An antibody that binds this site on Prp, the ribosomal processing cysteine protease of Mollicutes, must cover nonpolar side chains that lie among acidic and basic ones. Burying the nonpolar surface is favorable, but taking water from a neighboring charge is costly unless a polar partner replaces it.

The target sequence is: MIKIVIKYNDKNIEQFNISGHANAGPYGQDLVCAAITGIVSGALNALDINYRDKVRLEVLDNEVIIQALDLNDKHLQTMLNMLKIQIHTITTQYPKNTQFKEVS

The starting antibody Fv is: VH: QVQLVQSGAEVKKPGASVKVSCKAFGYTFTKAYIHWVRQAPGQGLEWVGWIYPGNGDTNYAQKFQGRVTMTRDTSISTAYMELSRLRSDDTAVYYCARQMKYNRRFDIWGQGTMVTVSS VL: DIQMTQSPSSVSASVGDRVTIACRASESVYKQLNWYQQRPGKAPQLLIYAASFLHSGVPSRFSGSGSGTDFTLTINSLQPEDFATYYCQQSGSDSWTFGGGTKLEIK

Folding the sequences together gives this model.
């Protein structure tokens, strides 16, 4: 199961926590892992290229953390909201394989 | 378990070259940067550059451009830093340090390699 | 390159004291600032990253704060093992520059 937690500071996205791994499990779960991994990997690269001094990126064994260090950057917030929508598009289609949670 | 182990001390004459090695253990060598940082006796830390073992890309501090070459051998998880046309002010301890991709910090350091340049 | 200026260059303090070390960048690095500790004869070790996050295994008496150009490292209740040199490092640009270091001497 892939778990996504999005933390807000007021109305701005402060942090993503993306964890879990599709094992050699059911066919549908492997495709979901591939889709989320592709989205997250692309986002990590785009943020590192364009916002390297305004984000904290962590790639750990079974978790990815993306944190906004400048909550007031409107373009960064737009990019983070795009990431949220891309992830949610997948999680809405595969609710058995994903957990999507937003917190304040 | 995660560690960087460097080659032993070197004594060189001015004009020579030195090649220091840094062997990685306990993590995927191709998914992290290896930085080189030096420290002259009694002095602070000075960044030399980095290599990304995954593709061999390098980035050198301007001061060392043209004199430093960083390479790697992924089959033995080892990074190298070669410094040419040595001068006495290149006398320093040379460290390798790991930066996991996207983690903008040096979380693991090698033990250091003393390079002494004297006539 | 972004220049990093540390102050003071050295400080003497007693066990139990609170010590504050300053670091200033020549231009904004937002929160992309790290602190390292180097004990005599040893390699540097990571203490704090992204201005205020403690590295795994670092005692809670260490703390970091700041953003933009002005940063501080604070050691609360100084211990004998904290005798070392401390370096800040900016990681907000393509260069990876260090401050000049602050030597902490225990009285």
């Amino acid at each position: 199961m892939i778990k996504i937690v999005i933390k807000y500071n007021d109305k701005n996205i402060e942090q993503f926590n993306i964890s879990g791994h599709a094992n050699a499990g059911p066919y549908g779960q492997d495709l979901v892992c591939a889709a989320i991994t592709g989205i997250v990997s692309g986002a990590l690269n785009a943020l590192d290229i364009n916002y390297r001094d305004k984000v904290r990126l962590e790639v750990l064994d079974n978790e990815v953390i993306i944190q906004a260090l400048d909550l007031n950057d409107k373009h960064l917030q737009t990019m983070l909201n795009m990431l949220k929508i891309q992830i949610h598009t997948i999680t809405t289609q595969y609710p058995k394989n994903t957990q999507f949670k937003e917190v304040s | 378990q995660v560690q960087l182990v460097q080659s032993g001390a070197e004594v060189k004459k001015p004009g020579a070259s030195v090649k220091v090695s840094c062997k990685a253990f306990g993590y995927t060598f191709t998914k992290a940067y290896i930085h080189w940082v030096r420290q002259a006796p009694g002095q602070g830390l000075e960044w030399v550059g980095w290599i990304y073992p995954g593709n061999g890309d390098t980035n050198y501090a301007q001061k060392f451009q043209g004199r430093v070459t960083m390479t790697r051998d992924t089959s033995i998880s080892t990074a190298y830093m070669e410094l040419s046309r040595l001068r006495s002010d290149d006398t320093a301890v040379y460290y390798c340090a790991r930066q996991m991709k996207y983690n903008r910090r040096f979380d693991i350091w090698g033990q250091g390699t003393m390079v002494t340049v004297s006539s | 390159d972004i220049q990093m200026t540390q102050s003071p260059s050295s400080v003497s303090a007693s066990v139990g004291d609170r010590v504050t070390i300053a670091c200033r960048a020549s231009e904004s690095v937002y929160k992309q600032l790290n602190w390292y500790q180097q004990r005599p004869g040893k390699a540097p070790q990571l203490l704090i990253y992204a201005a205020s996050f403690l590295h795994s295994g670092v005692p809670s008496r260490f703390s970091g704060s700041g953003s933009g150009t002005d940063f501080t490292l604070t050691i609360n209740s100084l211990q004998p093992e904290d005798f070392a040199t401390y370096y800040c490092q900016q990681s907000g640009s393509d260069s990876w520059t260090f401050g000049g270091g602050t030597k902490l001497e225990i009285k």

Every structure and binding outcome here is computed by a model that predicts and scores interfaces, and none is measured. Antibody residues are marked HC (heavy chain) or LC (light chain), and unmarked residues are the target's. Numbering runs sequentially along each chain.

At the start, HC Tyr102 in CDR-H3 lies against Leu44, Asn45, Asp48, Leu57 and Val59, where a helix meets a strand. Salt bridges join HC Arg104 to Asp48, HC Arg105 to Glu58, and LC Asp94 to Arg52. Each candidate is made from the running best, initially this design, and compared with it.

The first candidate carries two CDR-L1 swaps, LC Y30S and LC Q32R, and is inferior by the score. LC Tyr30 had covered Asp53, Lys54 and Asp70, while LC Gln32 had hydrogen-bonded to the backbone of Arg52 and Val55. No reliable pose emerges, but serine plausibly covers too little, and arginine may sit poorly near the target's basic residues.

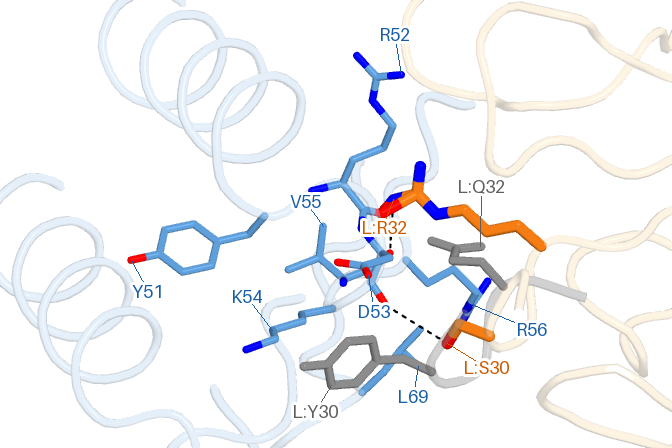
LC Q32R and LC Y30S are shown near Arg52, Asp53, Lys54 and Val55, with old side chains gray, new ones orange and target residues blue. Throughout, dashed lines are the polar contacts of just the one model drawn; the description keeps to bonds found in a majority of the models.

Pairing HC R104I with LC Y30G gives a far inferior score. Isoleucine cannot reproduce the salt bridge from HC Arg104 to Asp48, and glycine removes the CDR-L1 ring altogether. Either loss could matter, and the model cannot place this antibody with confidence.

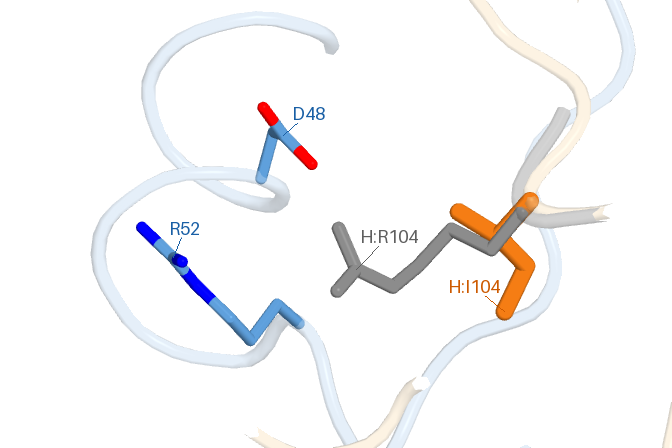
HC R104I is laid onto the earlier design's pose beside Asp48 and Arg52.

With HC N103R and LC Q32I, the candidate is inferior by the score. Both original amides hydrogen-bond to target backbone, HC Asn103 at Val59 and LC Gln32 at Arg52 and Val55. The new geometry is uncertain, although an isoleucine side chain cannot make such bonds in any pose. The start remains the running best.

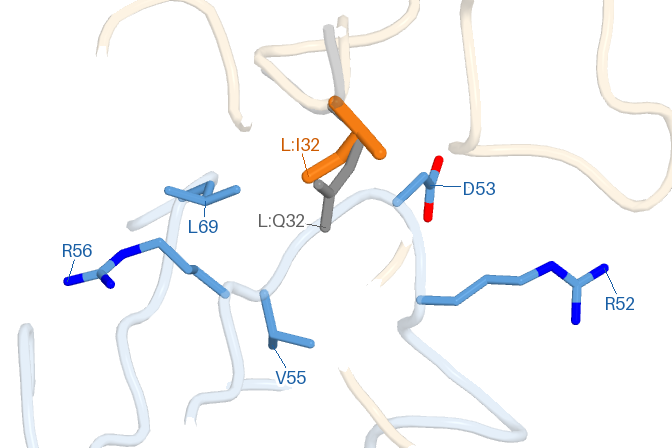
LC Q32I appears with Arg52, Asp53, Val55 and Leu69.

The combination of HC Y102F and LC G92K is superior by the score. Phenylalanine keeps the same neighbors as tyrosine, suggesting that the ring matters more than its hydroxyl, while the new CDR-L3 lysine only grazes Asp53. Elsewhere HC Lys101 gains a hydrogen bond to Asn45, LC Tyr30 trades Asp53 for Leu69, and HC Arg104 loses its salt bridge. Neither swap can be credited alone, and both are carried forward.

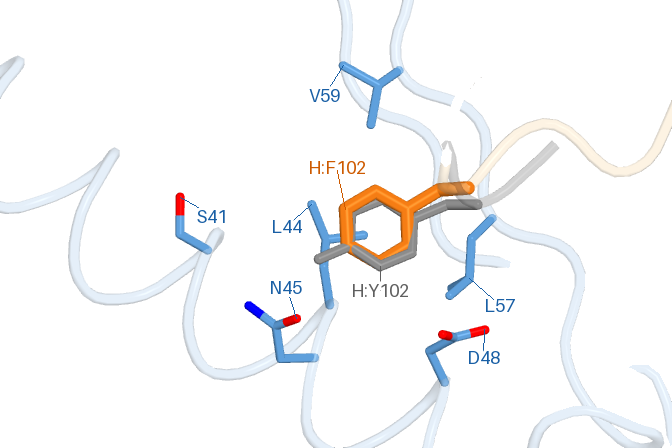
HC Y102F is shown among Leu44, Asn45, Asp48, Leu57 and Val59.

Next come HC R104K and LC F53L, which together are superior by the score. HC Lys104 restores the bridge to Asp48 while still lying against Arg52, and the backbones of LC Ser91 and LC Lys92 gain hydrogen bonds to Arg52, though LC Gln32 loses its bond to Val55. Lysine's smaller charged group may fit more easily between an acid and an arginine. In CDR-L2, leucine brushes Arg56 as lightly as phenylalanine did. Both swaps enter the running best.

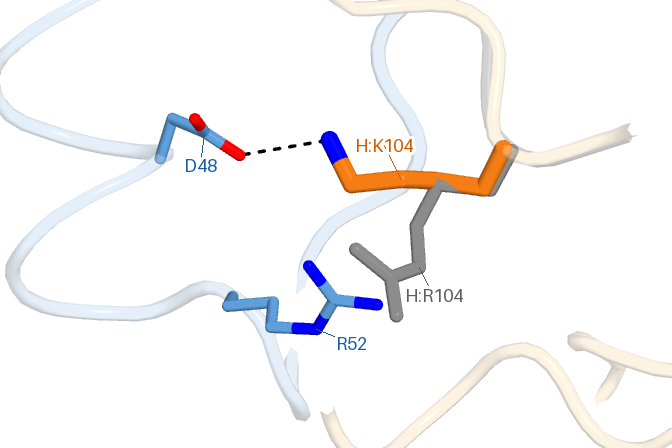
HC R104K is drawn beside Asp48 and Arg52.

The candidate bearing LC Y30L and LC L53N is inferior by the score. Where LC Tyr30 spanned Asp53, Lys54, Leu69 and Asp70, leucine reaches only Leu69, and the recently gained backbone bonds to Arg52 disappear. LC Asn53 stays at the margin near Arg56, so the lost aromatic surface is the likelier cause.

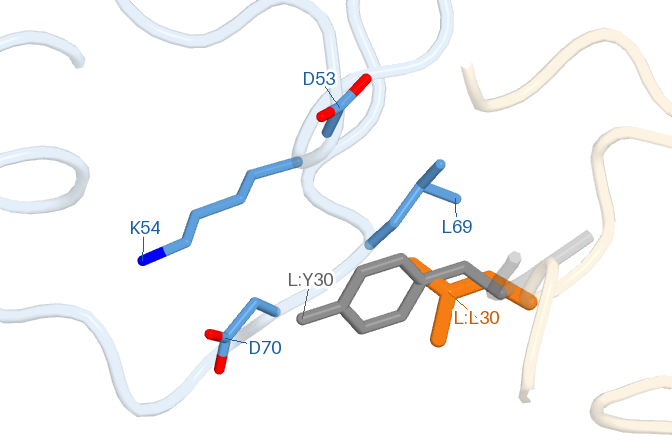
LC Y30L appears with Asp53, Lys54, Leu69 and Asp70.

Introducing two arginines, HC N103R and LC K92R, makes the design far inferior by the score. HC Arg103 retains the bond to the Val59 backbone and adds a salt bridge to Glu58, while LC Arg92 forms one with Asp53. Against these gains, LC Ser91 and LC Trp96 lose contact with Arg52. The contacts do not readily explain so large a decline, and they show that added salt bridges need not strengthen predicted binding.

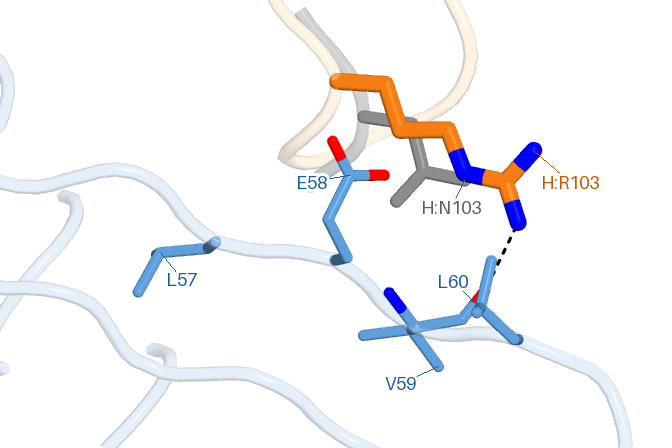
HC N103R is shown alongside Leu57, Glu58, Val59 and Leu60.

The triple swap HC F102V, LC A50E and LC W96E is far inferior by the score. No dependable pose is available, but valine is probably too short to fill the ring's place between Leu44 and Val59. The glutamates replace a slight contact with Arg56 and tryptophan packing against Arg52, and any attraction to those arginines fails to rescue the combination.

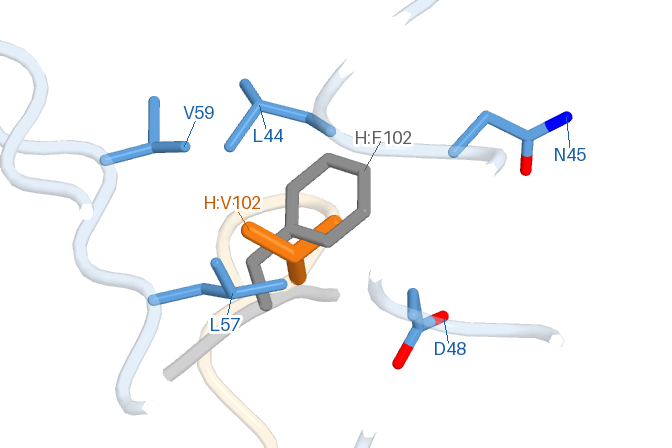
HC F102V is drawn with Leu44, Asn45, Asp48, Leu57 and Val59.

When LC L53V accompanies LC S91F, the result is inferior by the score. Valine gives up the faint contact with Arg56. LC Phe91 keeps its backbone hydrogen bond to Arg52, but HC Lys104 and LC Trp96 no longer rest against that arginine, suggesting that the added bulk disturbs its surroundings.

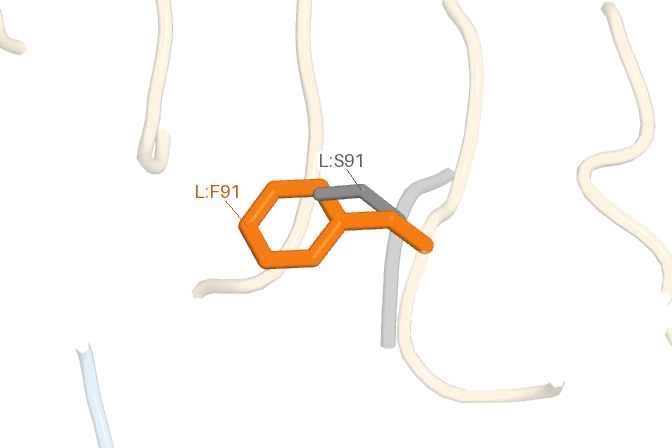
LC S91F is shown with no target residue close enough to be drawn.

A candidate combining HC K104E, HC R105Q and LC S91M proves far inferior by the score. The CDR-H3 salt bridges to Asp48 and Glu58 both vanish, as expected when one positive charge is reversed and the other removed. CDR-L3 also loses backbone bonds and packing at Arg52. LC Tyr49 gains a hydrogen bond to Glu58, apparently too little compensation.

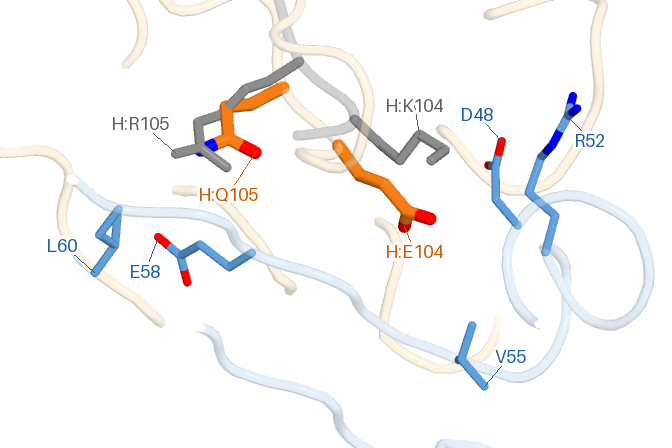
HC K104E and HC R105Q appear with Asp48, Arg52, Val55 and Glu58.

The score rates HC K101N, LC Q32R and LC S93R, taken together, as far inferior. The original residues supply, respectively, a hydrogen bond to Asn45, packing against Leu69 and a backbone bond to Arg52. Two more arginines near Arg52 could cause crowding or repulsion, but the predicted arrangement is too uncertain to tell.

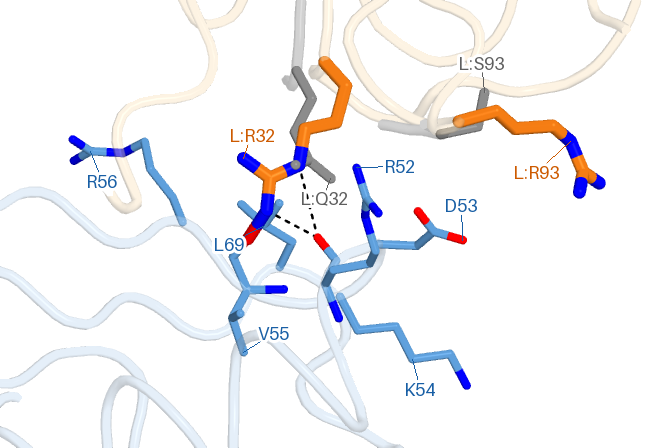
LC Q32R and LC S93R are shown near Arg52, Asp53, Arg56 and Leu69.

With LC Y30D, LC Y49G and LC K92Q, the design is far inferior by the score. LC Asp30 retains only Leu69 of the tyrosine's partners and brings negative charge toward Asp53 and Asp70. The framework glycine loses a light touch on Glu58, and LC Gln92 loses the backbone bond to Arg52 and scarcely reaches Asp53. HC Lys104 also parts from Asp48, so the disturbance seems to spread across both chains.

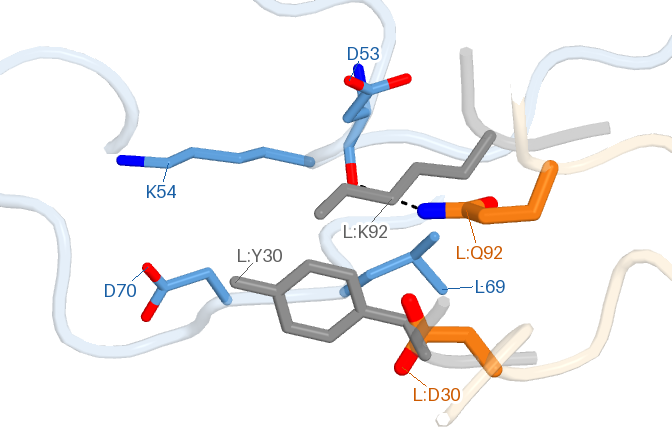
LC Y30D and LC K92Q are drawn with Asp53, Lys54, Leu69 and Asp70.

The pair HC F102I and LC D94Q yields a far inferior score. Isoleucine is nonpolar, but its branched shape may be a poor substitute for a flat ring against Leu44, Leu57 and Val59. Glutamine removes the charge that paired LC Asp94 with Arg52. The two effects cannot be separated, and the model finds no convincing pose.

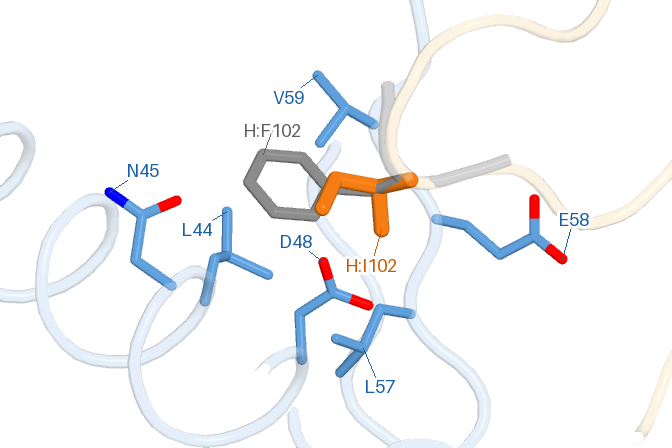
HC F102I appears among Leu44, Asn45, Asp48, Leu57 and Val59.

Combining HC N103I with LC Y49R produces a candidate that is far inferior by the score. Isoleucine lacks a side-chain donor for the Val59 backbone. Arginine might be expected to pair with Glu58, which LC Tyr49 only skims, but there is no trustworthy structure to support that idea.

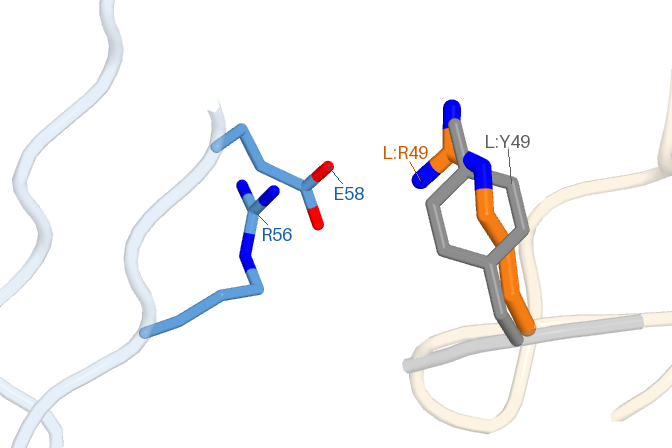
LC Y49R is laid onto the earlier design's pose near Arg56 and Glu58.

The swaps HC F102Y, LC K31I and LC L53F are together superior by the score. Two restore starting residues: HC Tyr102 covers Leu44, Asp48, Leu57 and Val59, and LC Phe53 brushes Arg56. LC Ile31 lightly touches Arg56, Gln67 and Leu69, where lysine had no steady partner, and removing a positive charge near Arg56 may help. HC Lys104 exchanges its salt bridge for a hydrogen bond to the Arg52 backbone, and LC Gln32 settles against Arg56, while the hydrogen bonds from HC Lys101 and LC Ser91 lapse. No single cause is isolated, and all three swaps pass into the running best.

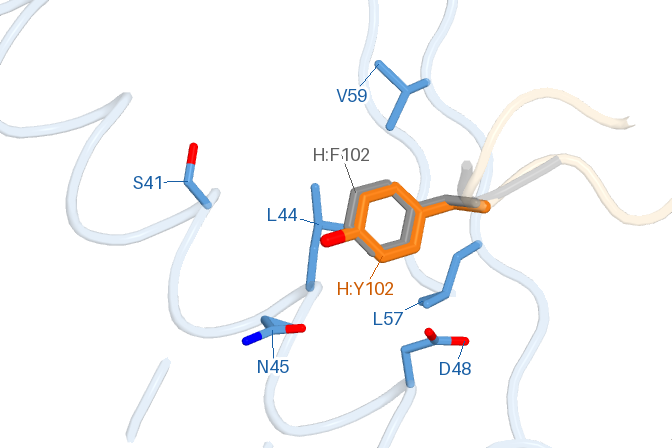
HC F102Y is shown with Leu44, Asn45, Asp48, Leu57 and Val59.

A candidate with HC K104W, HC R105Y and LC Y49R is far inferior by the score. Bulky, uncharged rings replace the flexible cations that engaged the Arg52 backbone and Glu58. The pose is unresolved, but a new arginine in the light-chain framework evidently does not make up for them.

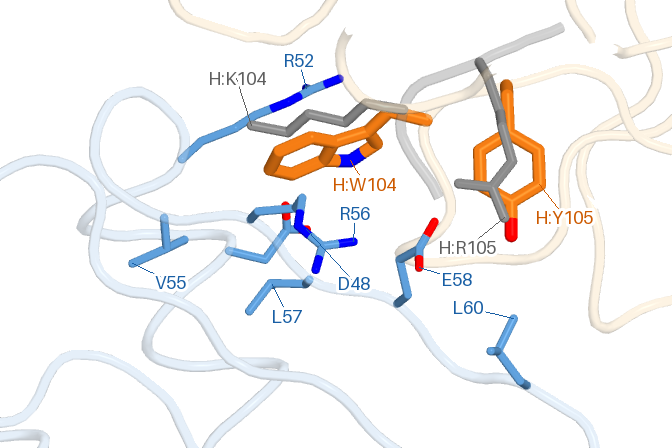
HC K104W and HC R105Y appear with Asp48, Arg52, Arg56 and Glu58.

Making HC W50Y, HC K101T and HC Y102A together leaves the design far inferior by the score. HC Trp50 in CDR-H2 had no consistent target contact, and HC Lys101 only grazed Asn45. Loss of the ring against Leu44, Leu57 and Val59 is therefore the most plausible cause, though no reliable pose confirms it.

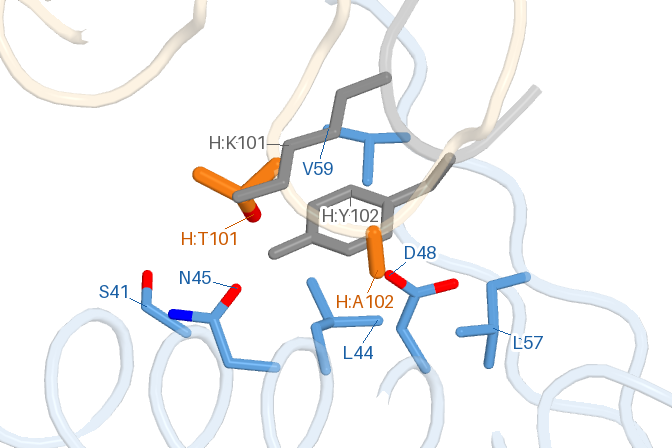
HC Y102A and HC K101T are drawn with Leu44, Asn45, Asp48, Leu57 and Val59.

The best design overall is thus the candidate produced by HC F102Y, LC K31I and LC L53F. Its net differences from the start are HC R104K, LC K31I and LC G92K. It is far superior to the start by the score, and its interface is predicted with confidence.

Its sequence is: VH: QVQLVQSGAEVKKPGASVKVSCKAFGYTFTKAYIHWVRQAPGQGLEWVGWIYPGNGDTNYAQKFQGRVTMTRDTSISTAYMELSRLRSDDTAVYYCARQMKYNKRFDIWGQGTMVTVSS VL: DIQMTQSPSSVSASVGDRVTIACRASESVYIQLNWYQQRPGKAPQLLIYAASFLHSGVPSRFSGSGSGTDFTLTINSLQPEDFATYYCQQSKSDSWTFGGGTKLEIK

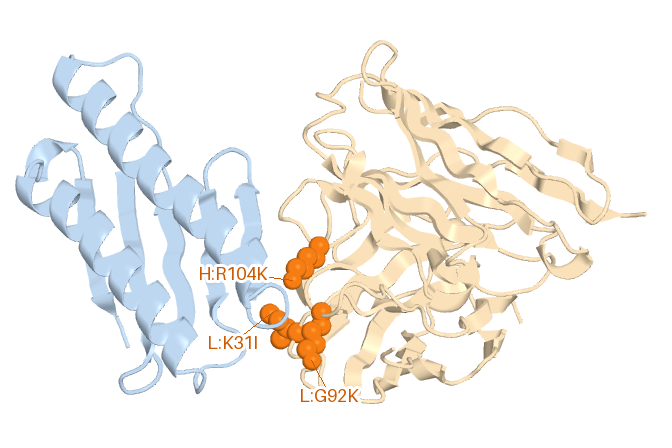
The whole final complex is shown with the target pale blue, the binder pale orange and the side chains that differ from the start as orange spheres.

For this target, the predictions favor an aromatic ring, tyrosine or phenylalanine, at HC 102 against Leu44, Leu57 and Val59. Beside it they favor asparagine at HC 103 for the Val59 backbone, a flexible cation such as lysine at HC 104 near Asp48 and Arg52, and arginine at HC 105 opposite Glu58. On the light chain, they prefer tyrosine at LC 30 over Leu69 and Asp70, glutamine at LC 32 against Arg56 and Leu69, and aspartate at LC 94 opposite Arg52, with LC Ile31 and LC Lys92 accommodated at the edges.

Because the swaps come in groups, each individual preference is an inference. Taken together, the predictions argue against small or branched aliphatic residues at HC 102, loss of the ring at LC 30, removal of the positive charges at HC 104 and HC 105, and bulky replacements around Arg52. They also give no support to adding an arginine merely because a target acid lies nearby.